# Nanobody variants against an ArnR1-like winged helix protein

A helical surface that mixes acidic, basic and nonpolar side chains poses an awkward problem: a binder has to cover the greasy patches without stranding the neighboring charges away from water. The site examined here was such a surface, on an ArnR1-like winged helix-turn-helix domain-containing protein from Nitrososphaerota.

Target sequence: MKNRSRTEIISMILDSVSSGATKTKIMYRAYLSYAQLKDYLEFMEKNELVRHEDGTQVYRITEKGIKLMRLCEEVGDMITPTHGYELAKVSF

Starting nanobody (VHH): QGQLVESGGGLVQPGGSLRLSCADAGDTPSSGAMAWYRQAPGKERELVAKIFVDGLTYYADFVKGRFTISRDNAKSTLYLQMNSLKPEDTAMYYCARPVNAFSGNYYWGQGTRVTVSA

Co-folded model of the target and the binder:
């Protein structure tokens, strides 16, 4: 069973909403229960990492959220074994 | 999920150009970092170019200036414009995206072959 850090979950939510997503899409893409998602969205909205578009069901990433996601991407690059890669191929 | 599908490869003469495309056929989120990698026979897969969530780009030293990575506004399609191609660019080219921003693990496409022959 894989446990995810709070920061990993935040980065997955940011990725999910980077071009807009509903709560249902975020739950699916980030593998969250509704209760988990509610708590994260409240926190992330309060910290201006995401915003809810008025009059829609869509959440979008903010400029601050983009900066955070970019920093996360750079951290991932720094801790990735060189050149390696491997990985889950499409042929599952 | 994420089903990355590359296209645009083929046979081209040295000095020629190709434009590779990568479509995300799944319903995955569309705007995180994406990259092109390549692998020549008997060699390790190597990064060619990367575009970050904020649109900043990175190019490996061997391709800088000849290739341009871009992504369309809907962020569902990644491109690699390859100009001034050389025989050493012959390889299988793969579209890739990180599983998440912190992970070094990637989702990969099946690849598209580029052959540059004199």
């Amino acid at each position: 069973m894989k446990n995810r850090s709070r920061t990993e979950i935040i980065s997955m939510i940011l990725d999910s909403v980077s071009s807009g997503a509903t709560k249902t899409k975020i739950m699916y893409r980030a593998y969250l229960s509704y209760a988990q998602l509610k708590d994260y969205l409240e926190f992330m909205e309060k910290n201006e990492l995401v915003r809810h578009e008025d009059g829609t069901q869509v959440y979008r990433i903010t400029e601050k959220g983009i900066k955070l996601m970019r920093l996360c991407e750079e951290v991932g690059d720094m801790i990735t074994p060189t050149h390696g890669y491997e990985l889950a191929k499409v042929s599952f | 999920q994420g089903q990355l599908v590359e296209s645009g490869g083929g046979l081209v003469q040295p000095g020629g150009s190709l434009r590779l495309s990568c479509a995300d056929a799944g319903d995955t989120p569309s705007s995180g970092a994406m990259a092109w990698y390549r692998q020549a026979p008997g060699k390790e897969r190597e990064l060619v170019a990367k575009i970050f969530v904020d649109g900043l780009t990175y190019y490996a030293d061997f391709v800088k200036g000849r290739f341009t990575i871009s992504r369309d506004n809907a962020k569902s399609t990644l491109y690699l414009q390859m100009n001034s191609l050389k025989p050493e660019d012959t390889a299988m080219y793969y579209c890739a995206r990180p599983v998440n921003a912190f992970s070094g693990n990637y989702y990969w496409g099946q690849g598209t072959r580029v052959t540059v022959s004199a």

All structures and outcomes below were computed, and none was measured experimentally. Numbering runs sequentially along each chain and follows no antibody scheme. Substituted residues always belong to the binder, and the residues they contact belong to the target. Each variant was made from, and compared with, the best design so far, called the baseline.

## The CDR2 contact patch and surrounding loops

Variant 1 combined P29->Y in CDR1 with V53->F in CDR2. P29 had grazed target R29, while V53 had packed against M69, R70 and E73 and made a backbone hydrogen bond to E73. The model's output was impaired binding. No reliable pose emerged, so crowding by the larger ring at 53 was only a possible explanation.

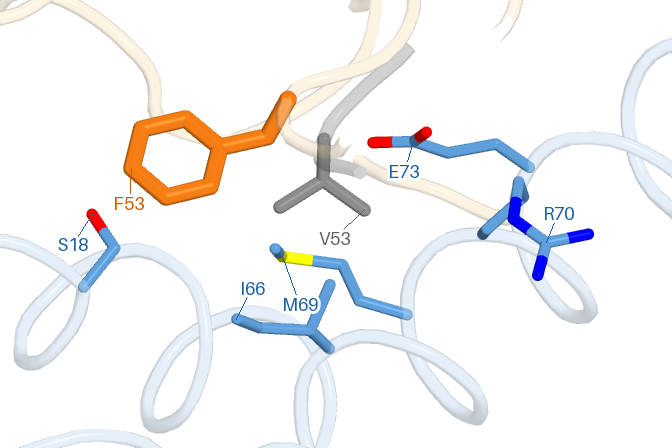
V53->F near target S18, I66, M69, R70 and E73, with the old side chain gray, the new one orange and target residues blue. Here and below, any dashes link polar atoms that lie close in one sampled model; only those that persist from model to model count as bonds in the text.

Variant 2 paired P29->V with G104->R in CDR3. The old residues had only brushed target R29 and T80, respectively. Predicted affinity was compromised. The complex could not be placed with confidence, and such light original contacts did not explain the loss.

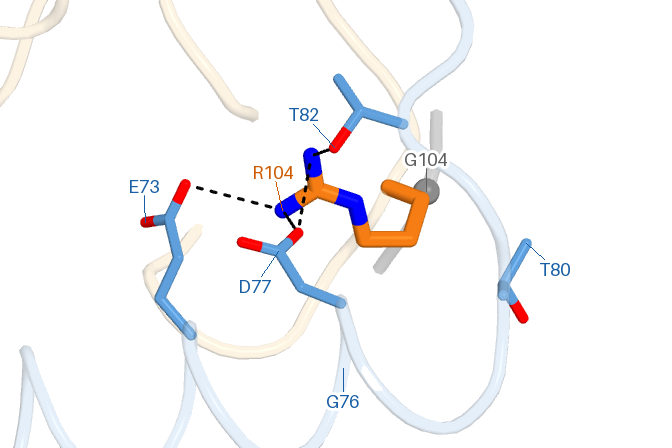
G104->R near target E73, G76, D77, T80 and T82.

Variant 3 carried D27->W and V53->Y. D27, in CDR1, had skimmed target Y28 and R29, and V53 had rested on M69, R70 and E73. What the pair did, basically, was reduce predicted binding sharply. The pose was uncertain, although an aromatic ring at 53 was again a suspect.

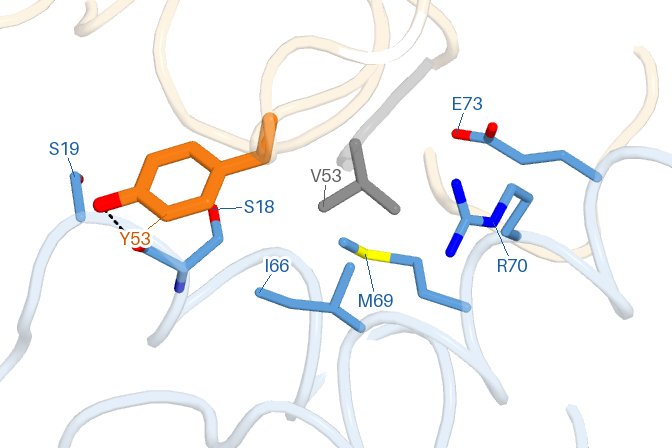
V53->Y near target I66, M69, R70 and E73.

Variant 4 made F52->T in CDR2 and Y107->S in CDR3. F52 had lain against target R70 and E73, whereas Y107 had no consistent partner. Given these substitutions, modelled binding dropped. There was no dependable pose, but threonine plausibly covered less of those long target side chains than the ring had.

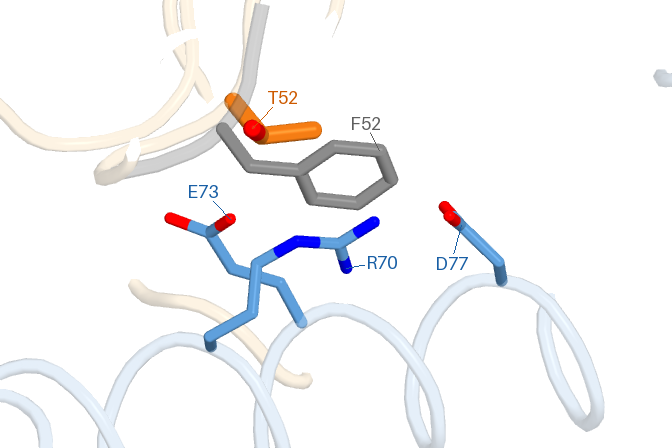
F52->T near target R70, E73 and D77.

Variant 5 joined G32->D in CDR1 to D54->R in CDR2. G32 had lightly touched target D15, M69 and E73, and D54 had packed against R70 in a salt bridge. The model returned severely impaired binding and no trustworthy pose. Either substitution could have caused repulsion, with aspartate approaching the target's acids and arginine facing R70.

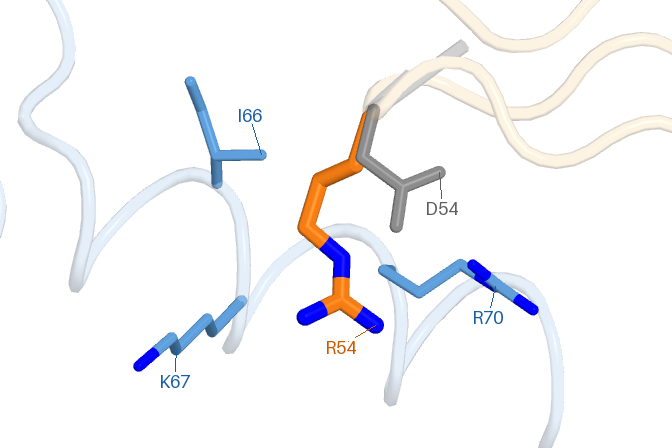
D54->R near target I66, K67 and R70, with the variant laid onto the earlier design's pose.

## CDR1 and its CDR2 neighbors

Variant 6 contained only S31->L, at a CDR1 residue whose backbone had hydrogen-bonded to target S18. Predicted affinity improved, and this became the baseline. The pose shifted, and L31 kept the bond while adding packing against S18 and S19. The longer side chain probably reached surface that serine had left uncovered.

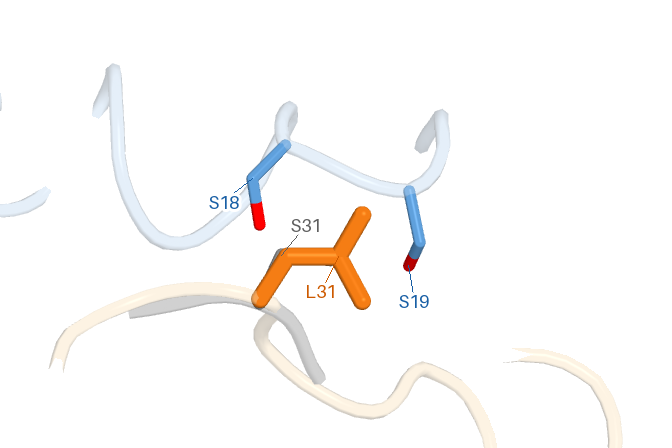
S31->L beside target S18 and S19.

Variant 7 combined T28->I and G32->F in CDR1. T28 had contacted target A21 and made a backbone hydrogen bond to R29, while G32 had grazed D15, S18, M69 and E73. In essence, the pair greatly reduced computed binding. No pose was convincing; a ring may not have fitted the space that glycine occupied.

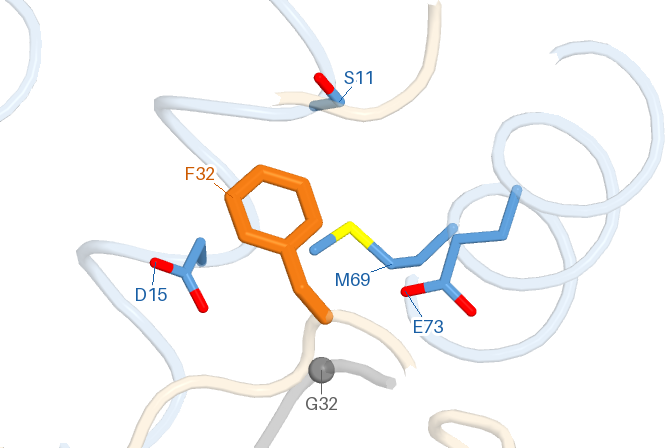
G32->F near target S11, D15, M69 and E73.

Variant 8 changed the same glycine, G32->H, along with N100->S in CDR3, where asparagine had leaned on target M12. Predicted binding fell. In a shifted pose, H32 packed against D15, and S100 contacted and hydrogen-bonded to E8. These gains apparently did not repay the loss of the M12 contact or of glycine's compactness.

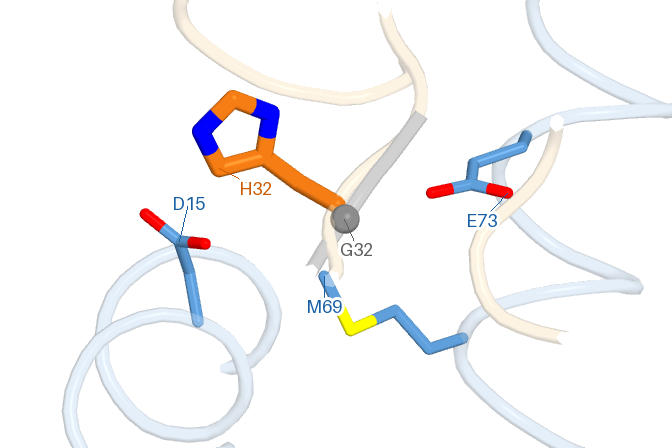
G32->H near target D15, M69 and E73.

Variant 9 made F52->W, enlarging the ring that had covered target R70 and E73. The model reported essentially unaltered binding, so F52 stayed. W52 retained that packing and hydrogen-bonded to D77. As the pose shifted, binder F102 gained contact with target S11, but binder D27 lost a salt bridge to K25. The changes may have cancelled out.

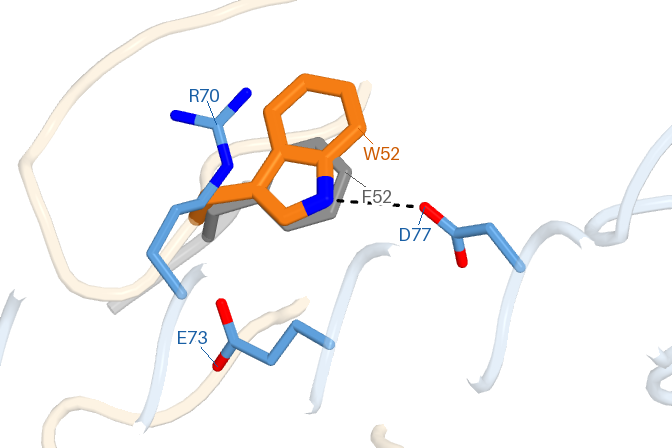
F52->W beside target R70, E73 and D77.

Variant 10 paired G32->E with F52->L. The glycine had sat lightly against target D15, S18, M69 and E73, and the phenylalanine had covered R70 and E73. Expected affinity was badly compromised, and the pose was unresolved. A carboxylate near D15 and E73 was a likely liability, though losing the ring could also have mattered.

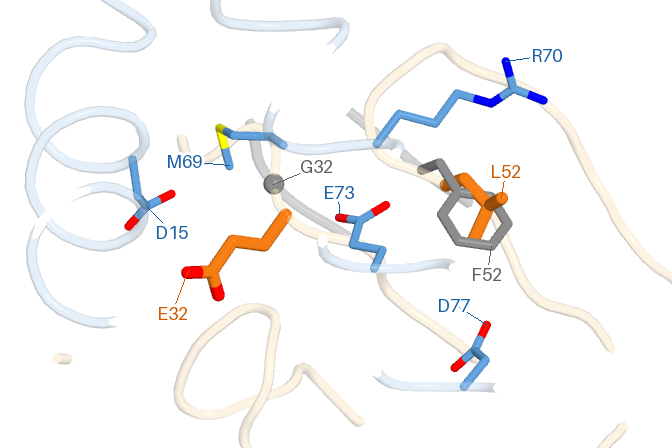
G32->E and F52->L near target D15, M69, R70, E73 and D77.

Variant 11 introduced V53->W alone, replacing the valine nestled against target M69, R70 and E73. Its basic effect was a steep reduction in predicted binding. No credible pose remained, but here the loss belonged to position 53, suggesting that this spot had no room for an indole.

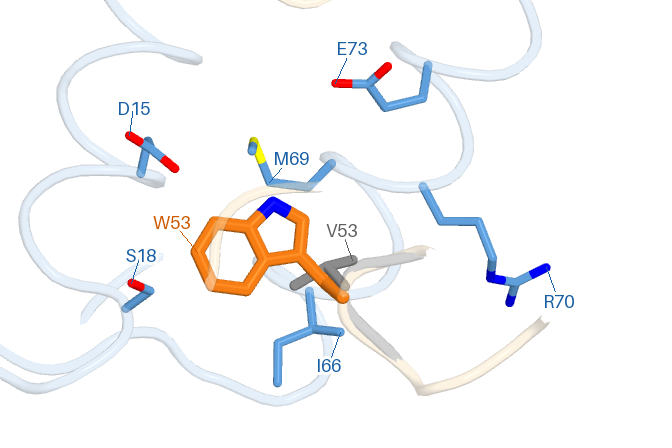
V53->W near target I66, M69, R70 and E73.

## CDR3 and the charged surface

Variant 12 carried Y58->K in CDR2 and F102->L in CDR3. Y58 had lacked a steady partner, and F102 had packed among target T7, E8, C72 and V75. Given both, predicted binding rose, and they entered the baseline. The pose shifted, K58 formed a salt bridge with D77, and L102 kept the ring's partners. The new charge pair, a better aliphatic fit or both could have been responsible.

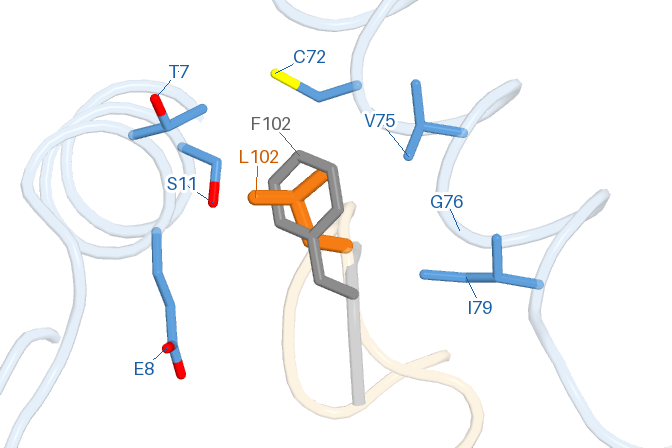
F102->L among target T7, E8, S11, C72 and V75.

Variant 13 made R97->A and A101->E in CDR3. R97 had formed a salt bridge with target D15, and A101 had rested on C72 and E73. The model's output was heavily impaired binding. A97 held no steady contact, while E101 packed against S11, C72 and E73 with its charge close to D15 and E73. Lost attraction and added repulsion were both plausible causes.

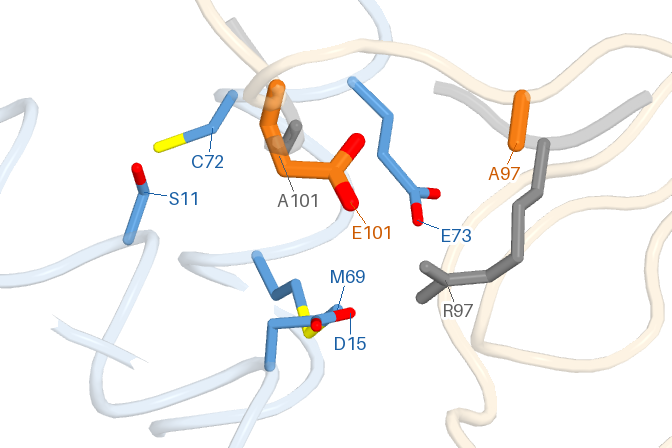
A101->E and R97->A near target S11, D15, M69, C72 and E73.

Variant 14 combined L31->P with L102->F. L31 had packed against target S18 and bonded to it through the backbone, and L102 had contacted T7, E8, C72 and V75. Computed affinity was severely compromised. P31 still touched S18 but lost the hydrogen bond, and F102 lacked the C72 contact, although binder Y106 gained packing against T80. Proline's constrained backbone may have disturbed CDR1, but its share of the loss was not isolated.

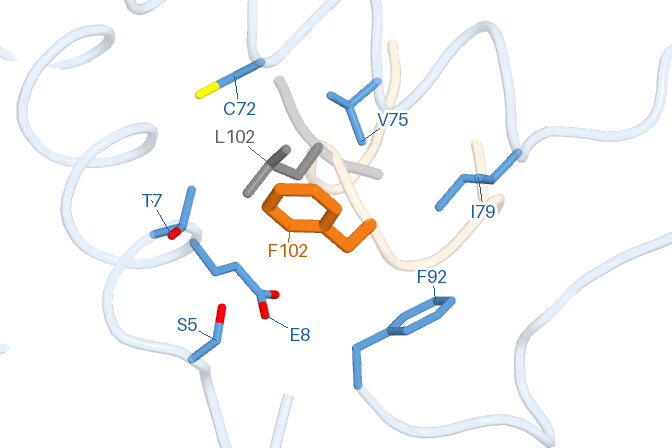
L102->F among target T7, E8, C72, V75 and I79.

Variant 15 paired K58->R with G104->E. K58 had been salt-bridged to target D77, and G104 had brushed T80 and Y85. Basically, the pair left predicted binding about where it was, and neither was kept. In a shifted pose, R58 bridged to E74 and D77 but approached the positive R70, perhaps offsetting the gain. E104 only skimmed I79 and T80, and binder K50 gained packing against D77.

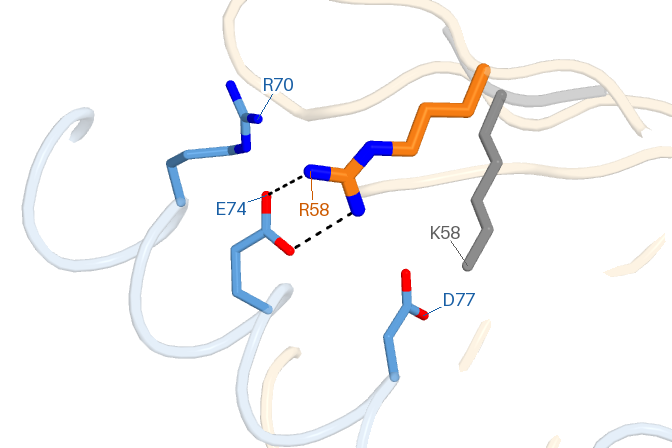
K58->R near target R70, E74 and D77.

## Loop contacts from center to rim

Variant 16 carried S30->D in CDR1 and D54->Q. S30 had hydrogen-bonded to target D15, and D54 had been salt-bridged to R70. Modelled binding dropped steeply. D30 lost the bond and merely grazed S18 and S19, while Q54 contacted I66 and hydrogen-bonded to R70. Aspartate was presumably a poor partner for the acidic D15, and a neutral amide a weaker one for R70.

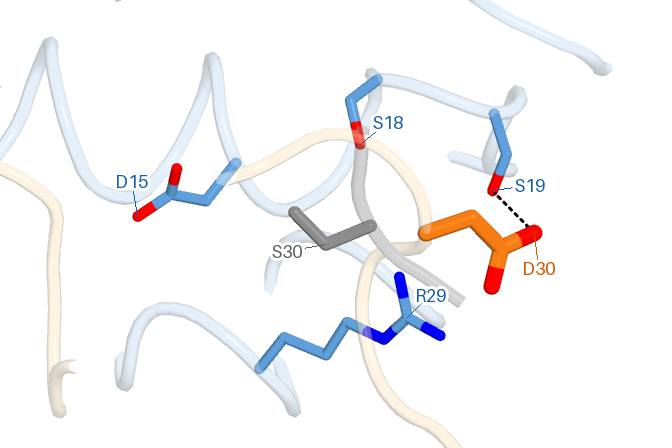
S30->D near target D15, S18, S19 and R29.

Variant 17 made V53->L alone. In this baseline, valine had packed against target I66, M69, R70 and E73, with its backbone bonded to E73. The model indicated greatly impaired binding. L53 retained only I66 and M69, and the hydrogen bond was gone. Hydrophobicity was evidently insufficient, and the site seemed to need valine's short, beta-branched shape.

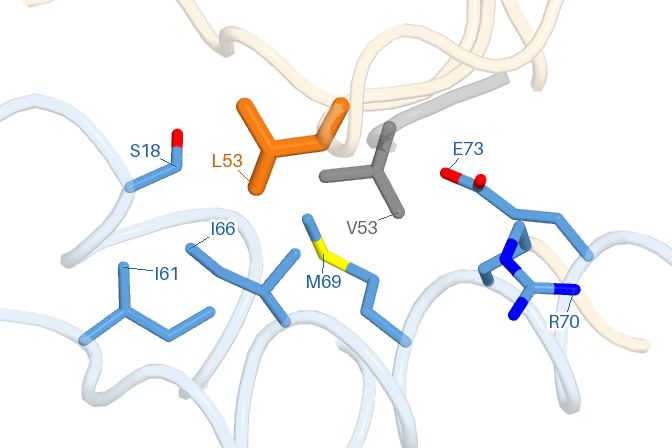
V53->L near target I66, M69, R70 and E73.

Variant 18 joined L31->N to L56->G in CDR2. L31 had held target S18 through packing and a backbone hydrogen bond, and L56 had lain against R70. Predicted affinity improved, and both were carried forward. N31 kept the backbone bond, added a hydrogen bond to the backbone of S18 and packed against S18 and S19. G56 scarcely reached R70, and binder P29 gained a backbone hydrogen bond to target R29. Better polar anchoring of CDR1 was a reasonable explanation, though the glycine may also have contributed.

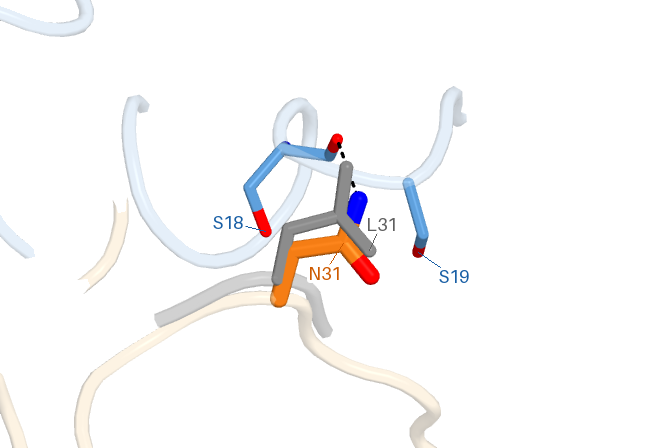
L31->N beside target S18 and S19.

Variant 19 made Y106->D in CDR3, where tyrosine had rested on target T80. Predicted binding stayed roughly level, and the baseline kept Y106. D106 had no stable partner, suggesting that this contact with a target loop contributed little.

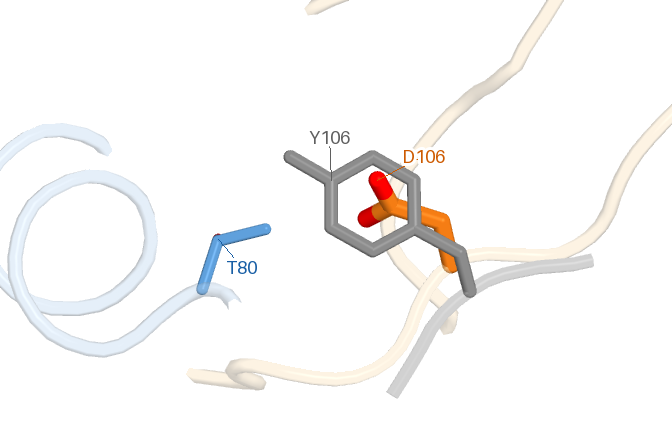
Y106->D near target T80.

## The whole interface

The best design was variant 18, which was predicted to bind far better than the start. It differed from the start by S31->N, L56->G, Y58->K and F102->L, and its interface was modelled with confidence.

Final sequence: QGQLVESGGGLVQPGGSLRLSCADAGDTPSNGAMAWYRQAPGKERELVAKIFVDGGTKYADFVKGRFTISRDNAKSTLYLQMNSLKPEDTAMYYCARPVNALSGNYYWGQGTRVTVSA

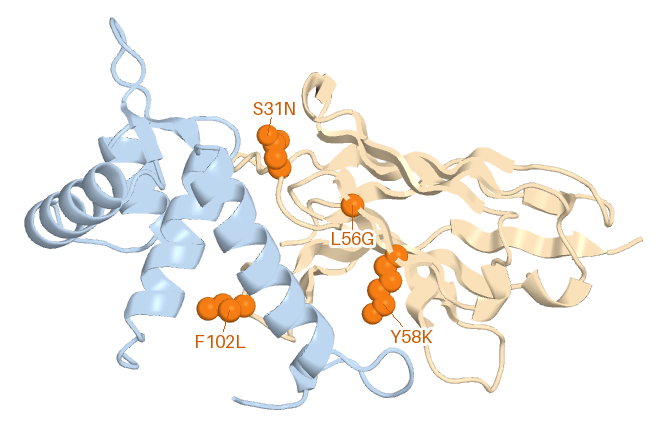
The final complex, with the target pale blue, the binder pale orange and side chains that differ from the start as orange spheres.

The predictions favored a close fit of CDR2 to the target helix bearing M69, R70 and E73. That meant valine at binder position 53, an aromatic ring at 52 (F or W) and aspartate at 54 opposite target R70. Binder K50 and K58 supplied positive charge to target D77. In CDR3, the preferred designs placed a small A101 against target C72, and L102 among target T7, E8, C72 and V75.

In CDR1, the predictions favored S30 bonded to target D15, glycine at 32, and a residue at 31 that packed against target S18 while preserving the backbone hydrogen bond, as leucine and asparagine did. Binder position 106 appeared more permissive.

The clearest thing to avoid was a side chain larger than valine at 53. On the less direct evidence of paired substitutions, the predictions also disfavored replacing G32, removing the ring at 52, putting proline at 31, giving up the salt bridges of D54 or R97, and placing acids at 30, 32 or 101, near the target's D15 or E73.